Designing a nanobody against a Legionellales ribosomal-protein-alanine N-acetyltransferase

A single tryptophan, set in a loop, stands out in the site this nanobody covers on the ribosomal-protein-alanine N-acetyltransferase from Legionellales. The rest of the site is mostly strands and loops, with a short stretch of helix, and mixes hydrophobic, polar and charged side chains. All structures and binding effects described here come from computation, not from measurement.

Target sequence: MNHDIPIVIRPMQSRDVPVVTQIAKMVMPYSWSESIFQDCLQGDYQAWVMQQGSLDIANAVLGFIVSLVQVGEGQILKVAIRQRVQGQGYGRQLVEHALTKMQQDINRIFLEVRISNSQALAFYQSLGFKAVGQRRDYYRTDDGREDAVIMEKVIEHQTN

Starting nanobody: QVKLEESGGGLVQAGRSLRLSCAASEHNLRFYTMGWFRQAPGKERESVAVISITGDRTSYADSVKGRFTISRDNAKKTLYLQMNSLKPEDTAVYYCAARDIDEVGFDSWGQGTQVTVSS

Co-folded model of the target and the binder:
Amino acid sequence: MNHDIPIVIRPMQSRDVPVVTQIAKMVMPYSWSESIFQDCLQGDYQAWVMQQGSLDIANAVLGFIVSLVQVGEGQILKVAIRQRVQGQGYGRQLVEHALTKMQQDINRIFLEVRISNSQALAFYQSLGFKAVGQRRDYYRTDDGREDAVIMEKVIEHQTN
Amino acid sequence: QVKLEESGGGLVQAGRSLRLSCAASEHNLRFYTMGWFRQAPGKERESVAVISITGDRTSYADSVKGRFTISRDNAKKTLYLQMNSLKPEDTAVYYCAARDIDEVGFDSWGQGTQVTVSS
Repeated sequence: MNHDIPIVIRPMQSRDVPVVTQIAKMVMPYSWSESIFQDCLQGDYQAWVMQQGSLDIANAVLGFIVSLVQVGEGQILKVAIRQRVQGQGYGRQLVEHALTKMQQDINRIFLEVRISNSQALAFYQSLGFKAVGQRRDYYRTDDGREDAVIMEKVIEHQTN
Repeated sequence: QVKLEESGGGLVQAGRSLRLSCAASEHNLRFYTMGWFRQAPGKERESVAVISITGDRTSYADSVKGRFTISRDNAKKTLYLQMNSLKPEDTAVYYCAARDIDEVGFDSWGQGTQVTVSS
């Protein structure tokens, strides 16, 4: 990673969808299609890419996040970082960016995590999410299914 | 996906009320955003009302605001639409829909119930 090239988070665009789909396919099981990512570029969705440098080229894209705000409730739907740059705090930067961009006019944010993903569970707890539910056999695995943990962050707005 | 079944539609005179119900079979609705949509003949399907996962936030189309009320009872696995002061332009097939917390878009739909408002 070249330390002199800045990291930029910007709105995802239609031209990013092929590389975003490729990143998702490489780092998560049962990833979304290009069609689903295209649908998330409009409506109540907010989709962001993280890239190295200001040039809009595919190899510069390091990761992405997709969020939704509907009826005053936020959701984090997908987040991924290229494996080669994981462990450097970029996932945290993406999630914090999305949380900041959502937190006007919402009272809570939901997400789901595989029960086996203890790193993600601990990470979201560090951001103020709490487990509020569990769905039995929700996620597919190679040889079966596993539970999902539903997490909630309550948003408190200062009212002076 | 959730199996959804609407009921309570029918023929009703303008100015009167009707209550639609939507039952979910086999699933707890606790973590779903729920909504009512409608489609009049020759028109595109439109959102009528949406209710948040916790039920404490709602939104309505301008054309029904103040007349229609969406509510949910998660223990009974049921969504409701109270329709007051009905007008002929409310005539449509009404659809119950659900969006799971991890899904893109409303991914579960009922088969619809006809509401016909006569003048």

Numbering runs sequentially along each chain, without an antibody numbering scheme. At the start, the nanobody's CDR1 lies by target V132, G133 and R135, and its CDR2 lies along target V71 to E73, N107 and R108. CDR3 reaches from target Q75 and E112 to the tryptophan, W32. Each trial is made on the working design, meaning the best one up to that point, and is compared with it.

Trial 1. F31->Y + G105->L is expected to reduce affinity sharply. In CDR1, F31 rests against target V132, G133 and I150, and its backbone hydrogen-bonds to target R135. G105 in CDR3 only grazes target Y45. The variant cannot be placed reliably, so there are no new contacts to read. A hydroxyl may suit that largely nonpolar patch poorly, or leucine may crowd CDR3, but the pair does not separate these possibilities. Both changes are dropped.

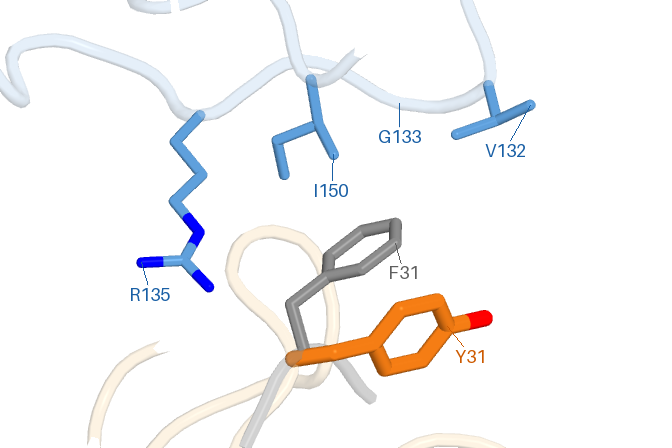
F31->Y, with the variant laid onto the earlier pose, showing the old side chain in gray, the new one in orange and target V132, G133, R135 and I150 in blue. Each close-up shows one of several predicted models, with close polar atoms joined by dashes; only those that persist from model to model count as bonds in the text.

Trial 2. For I101->F in CDR3, the predicted effect is neutral. The isoleucine sits against target Q75, F110 and E112, and the larger ring keeps those neighbors while also reaching L111 and I150. Elsewhere, binder F31 loses its backbone hydrogen bond to target R135, and binder D100 loses its bond to target Y138. The extra packing may simply be offset by these losses. The working design keeps I101.

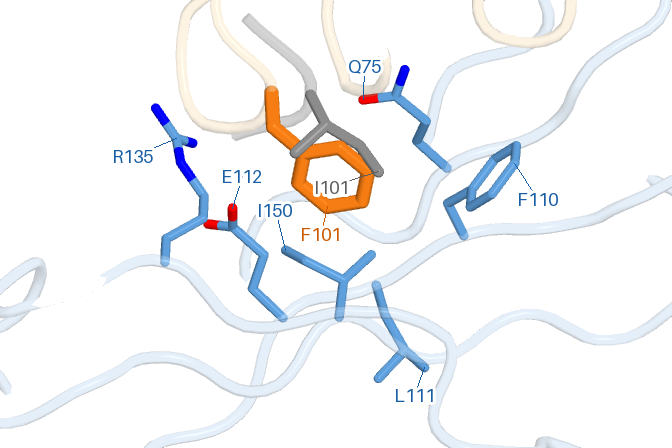
I101->F among target Q75, F110, L111, E112, R135 and I150.

Trial 3. D102->R + E103->P has a strongly negative predicted effect. D102 in CDR3 lies against target Y138 and close to the like charge of target E112, while its neighbor E103 hardly reaches target L77. An arginine near a glutamate looks attractive on paper, yet no dependable complex emerges. The arginine may be too long, or the proline may bend the loop out of shape. Neither change is kept.

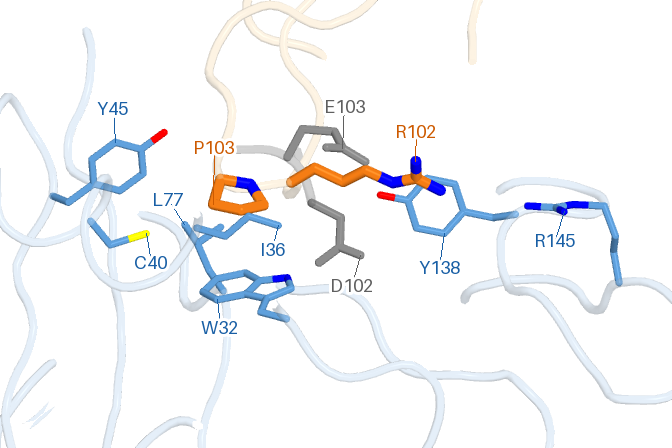
D102->R + E103->P, with target W32, Y45, L77, Y138 and R145 among the residues drawn.

Trial 4. D102->A is expected to enhance affinity. The alanine still touches target Y138, but no longer holds a negative charge beside target E112. Relief of that repulsion is the likely reason, since two carboxylates are costly to bring together as water is excluded. This variant becomes the working design.

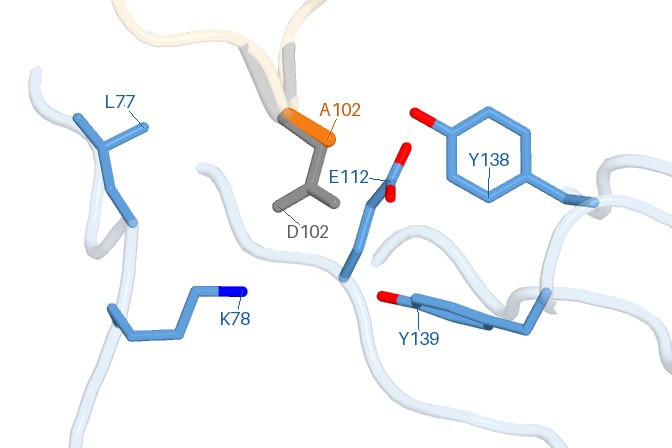
D102->A near target L77, K78, E112, Y138 and Y139.

Trial 5. With T33->W + I101->T, a large reduction in affinity is expected. T33 in CDR1 makes only light contact with target Q70, V71 and Q75, whereas I101 now nestles against target Q75, F110, E112 and I150. The variant has no trustworthy binding pose. Tryptophan may not fit where threonine did, and threonine at 101 offers less hydrophobic surface, so either change could be responsible. The working design stays as it is.

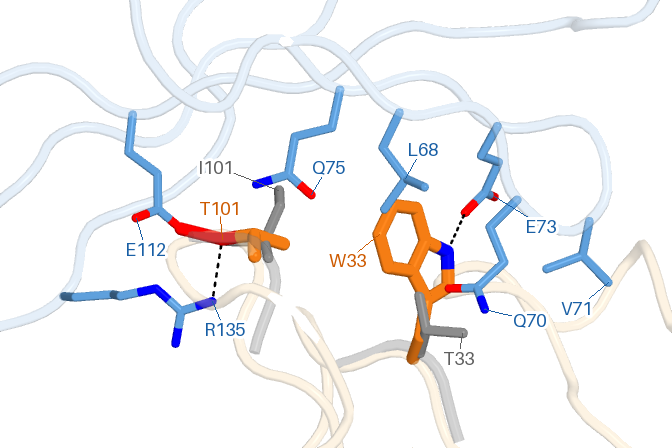
T33->W + I101->T, with target Q70, V71, E73, Q75, E112 and R135.

Trial 6. The predicted effect of D100->S in CDR3 is positive. The aspartate forms a salt bridge with target R135 and a hydrogen bond with target Y138, but it also sits near target E112. Serine gives up those bonds and only brushes target Q75, R135 and Y138. Its neighbors gain: binder Y32 hydrogen-bonds to target R135, I101 reaches target L111, and the backbone of A102 bonds to target Q75. Removing another acid near E112 and letting the loops settle apparently outweighs the salt bridge. S100 is carried forward.

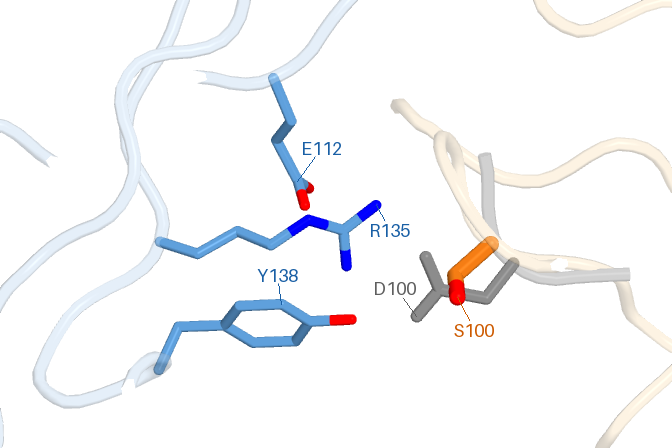
D100->S beside target E112, R135 and Y138.

Trial 7. R99->K + A102->S, both in CDR3, is expected to enhance affinity. R99 hydrogen-bonds to target Q70 and Q75; lysine keeps the Q75 bond and lies against target L68. At 102, the backbone bond to target Q75 gives way to side-chain and backbone bonds with target E112, a natural partner for a hydroxyl donor. Binder T33 gains a bond to target Q75, the backbone bond to target Y45 passes from binder V104 to G105, and binder R30 loses its bond to the target V132 backbone. The credit belongs to the pair, and both changes join the working design.

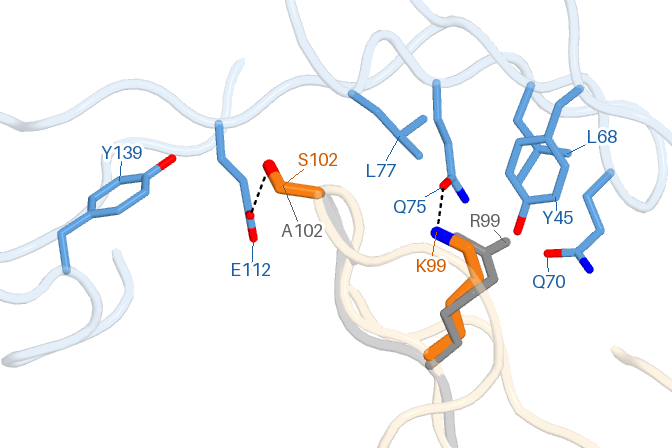
R99->K + A102->S, with target Y45, L68, Q70, Q75, L77, E112 and Y139.

Trial 8. K99->Y is expected to reduce affinity greatly. Lysine offers target L68 a flexible hydrocarbon stem and target Q75 a hydrogen-bond donor, whereas the tyrosine variant yields no reliable complex. Since arginine and lysine are both accommodated, the position probably suits a long, flexible, basic side chain better than a rigid ring. K99 stays.

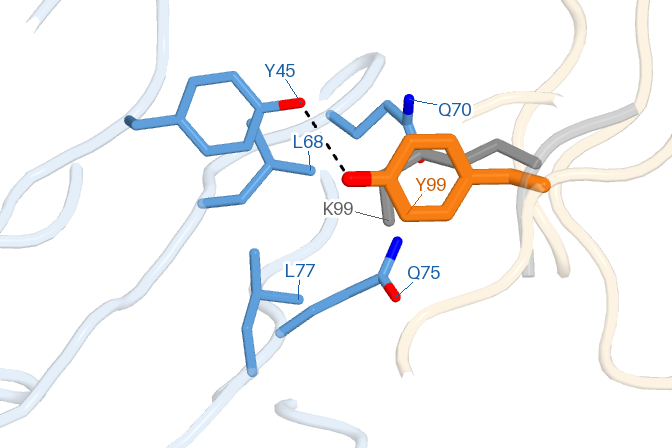
K99->Y next to target Y45, L68, Q70, Q75 and L77.

Trial 9. For R57->S + K99->G, the predicted effect is strongly negative. R57 in CDR2 lies along target V71 and N107 and hydrogen-bonds to the backbone of target D105, while serine just skims target Q70 and V71. Glycine at 99 loses target L68 and Q75 and makes no lasting contact. Binder F31, V50 and S52 also lose some packing, although I53 gains contact with target E73 and S102 bonds to target Y138. Shortening two long side chains seems to loosen the interface broadly, with the share of each unknown. Both changes are set aside.

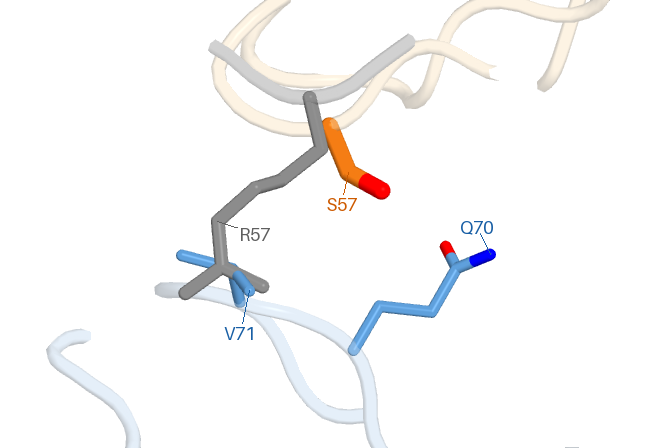
R57->S by target Q70 and V71, with the old binder laid onto the new pose.

Trial 10. D56->G in CDR2 is expected to reduce affinity. The aspartate is close to the like charge of target E73, but it forms a salt bridge with target R108 and a hydrogen bond with target N107. Glycine has no stable contact, and new interactions of binder T33 with target Q70 and binder T54 with target E73 do not compensate. Unlike the acid at 100, this one appears to earn more from its partners than it pays in repulsion, and it is retained.

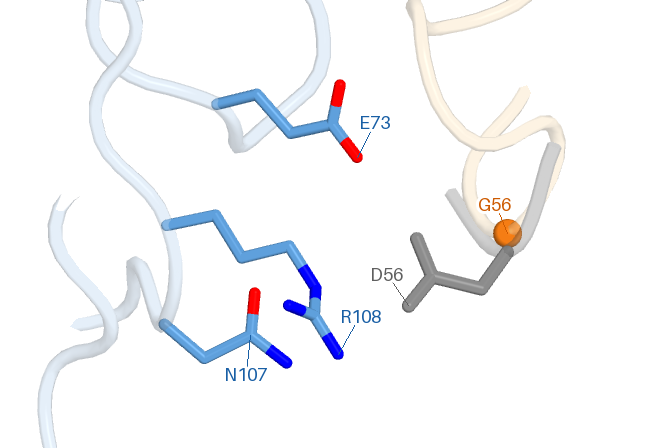
D56->G facing target E73, N107 and R108.

Trial 11. A negative effect is predicted for F31->P + S59->N. By now F31 covers target F110 as well as V132, G133 and I150. Proline touches only target R135 and I150, and the backbone hydrogen bond to R135 disappears. Position 59 in CDR2 stays at the fringe of target V71 with either side chain. The contacts point to the lost ring as the likelier cause, though this change is not tested alone. The pair is not adopted.

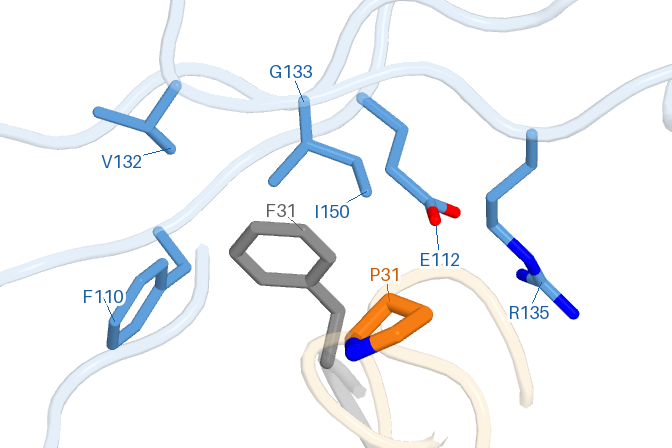
F31->P against target F110, V132, G133, R135 and I150.

Trial 12. T33->N in CDR1 is expected to reduce affinity. Asparagine preserves the hydrogen bond to target Q75 and adds contact with target Q70, so the local contacts do not explain the result. The visible loss is in CDR2, where binder D56 no longer bonds to target N107, which may reflect a small shift in the pose. T33 remains.

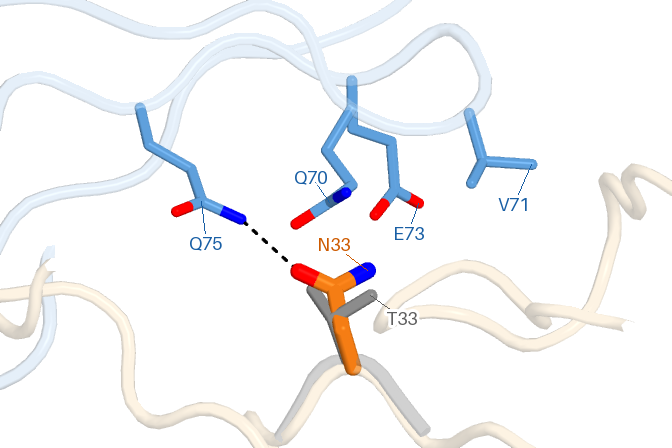
T33->N with target Q70, V71, E73 and Q75.

Trial 13. I101->R has a large negative predicted effect. The isoleucine is surrounded by target Q75, F110, L111, E112 and I150, and with arginine the binder cannot be positioned convincingly. The nearby glutamate evidently does not make this a good place for a positive charge. A need for hydrophobic bulk would fit this result, the tolerated phenylalanine and the poor showing of the threonine-containing pair. The working design is unchanged.

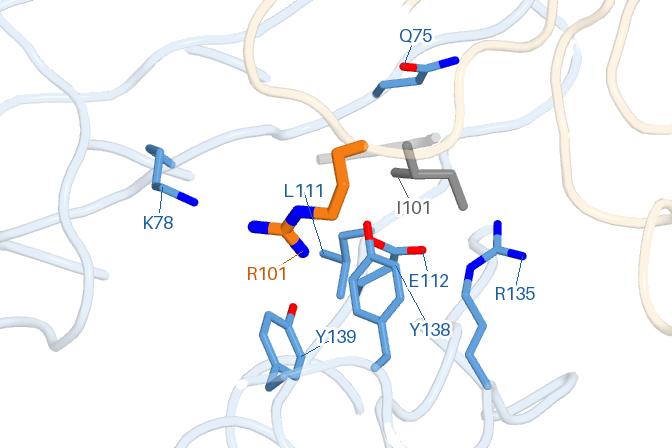
I101->R, with the variant laid onto the earlier pose, near target Q75, L111, E112, R135 and Y138.

Trial 14. Affinity is expected to fall steeply with I53->G + V104->T. I53 in CDR2 leans on target F110 and bonds through its backbone to target E73. V104 in CDR3 fits against target W32, I36, C40 and Y45. No credible pose results. Glycine removes a hydrophobic side chain, and threonine puts a hydroxyl into a mostly nonpolar patch, so either could be harmful. Both original residues are kept.

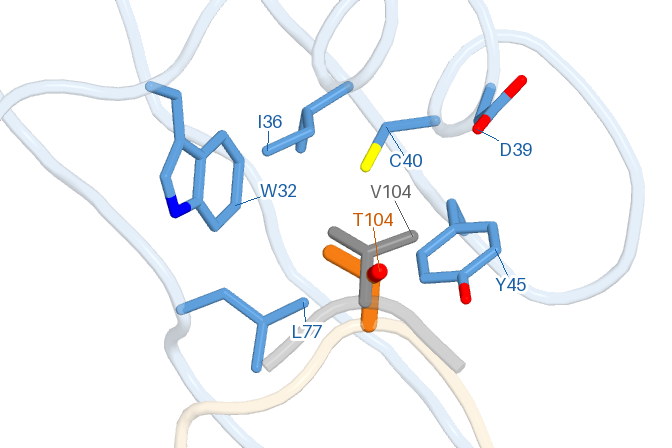
V104->T beside target W32, I36, D39, C40, Y45 and L77.

Trial 15. T58->F in CDR2 leaves predicted affinity about the same. Threonine and phenylalanine each make only glancing contact with target V71, so the added ring seems to find little to engage. The working design keeps T58.

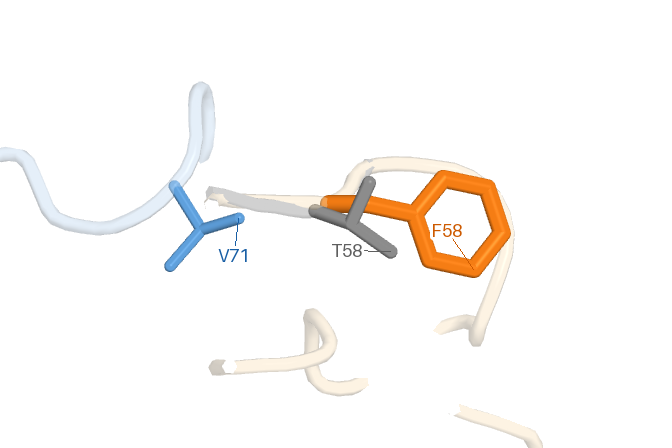
T58->F near target V71.

Trial 16. The predicted effect of Y32->D in CDR1 is strongly negative. Binder Y32 both lies against target R135 and hydrogen-bonds to it. Aspartate could in principle pair with that arginine, but the variant gives no reliable binding arrangement. The tyrosine's reach and flat surface probably matter more here than a complementary charge. Y32 is retained.

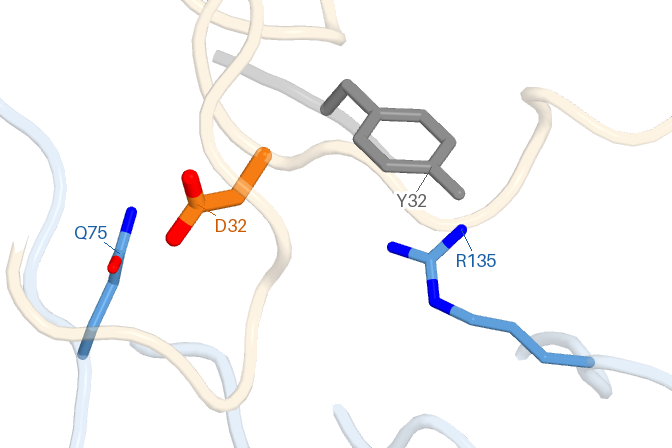
Y32->D, with the variant laid onto the earlier pose, by target Q75 and R135.

The best design overall is the one from trial 7, which differs from the start by R99->K + D100->S + D102->S. Its predicted affinity is far better than that of the starting nanobody, and its interface is modelled with confidence.

Final nanobody: QVKLEESGGGLVQAGRSLRLSCAASEHNLRFYTMGWFRQAPGKERESVAVISITGDRTSYADSVKGRFTISRDNAKKTLYLQMNSLKPEDTAVYYCAAKSISEVGFDSWGQGTQVTVSS

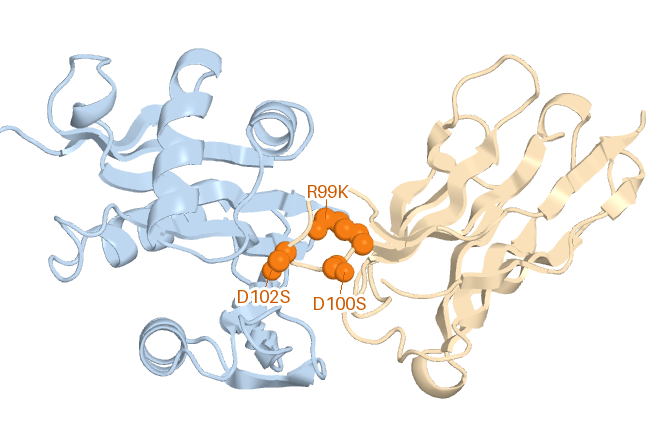
The whole final complex, with the target in pale blue, the binder in pale orange and the side chains that differ from the start as orange spheres.

For this target, the predictions favor a CDR3 that keeps acids away from target E112, with small, uncharged residues at binder 100 and 102. Position 101 should be sizeable and hydrophobic, isoleucine or phenylalanine, to meet target F110, L111 and I150. Position 99 does best with a flexible basic side chain that reaches target Q75. Binder V104 supplies the nonpolar contact with the patch around target W32.

In CDR1, the modelled interface rests on F31 against target V132 and I150, Y32 against target R135, and T33 at target Q75. In CDR2, S52 to T54 hydrogen-bond to target E73, D56 pairs with target R108, and R57 spans target V71 and N107. The support for keeping binder F31, I53, R57 and V104 comes from their contacts and from paired changes, so their individual weight is less certain.

The predictions argue against tyrosine at binder 99, arginine at 101, aspartate at 32, asparagine at 33 and glycine at 56, while extra bulk at 58 brings no expected gain. They favor judging each charge by all its neighbors, since a salt bridge appears worth keeping at 56 and worth giving up at 100.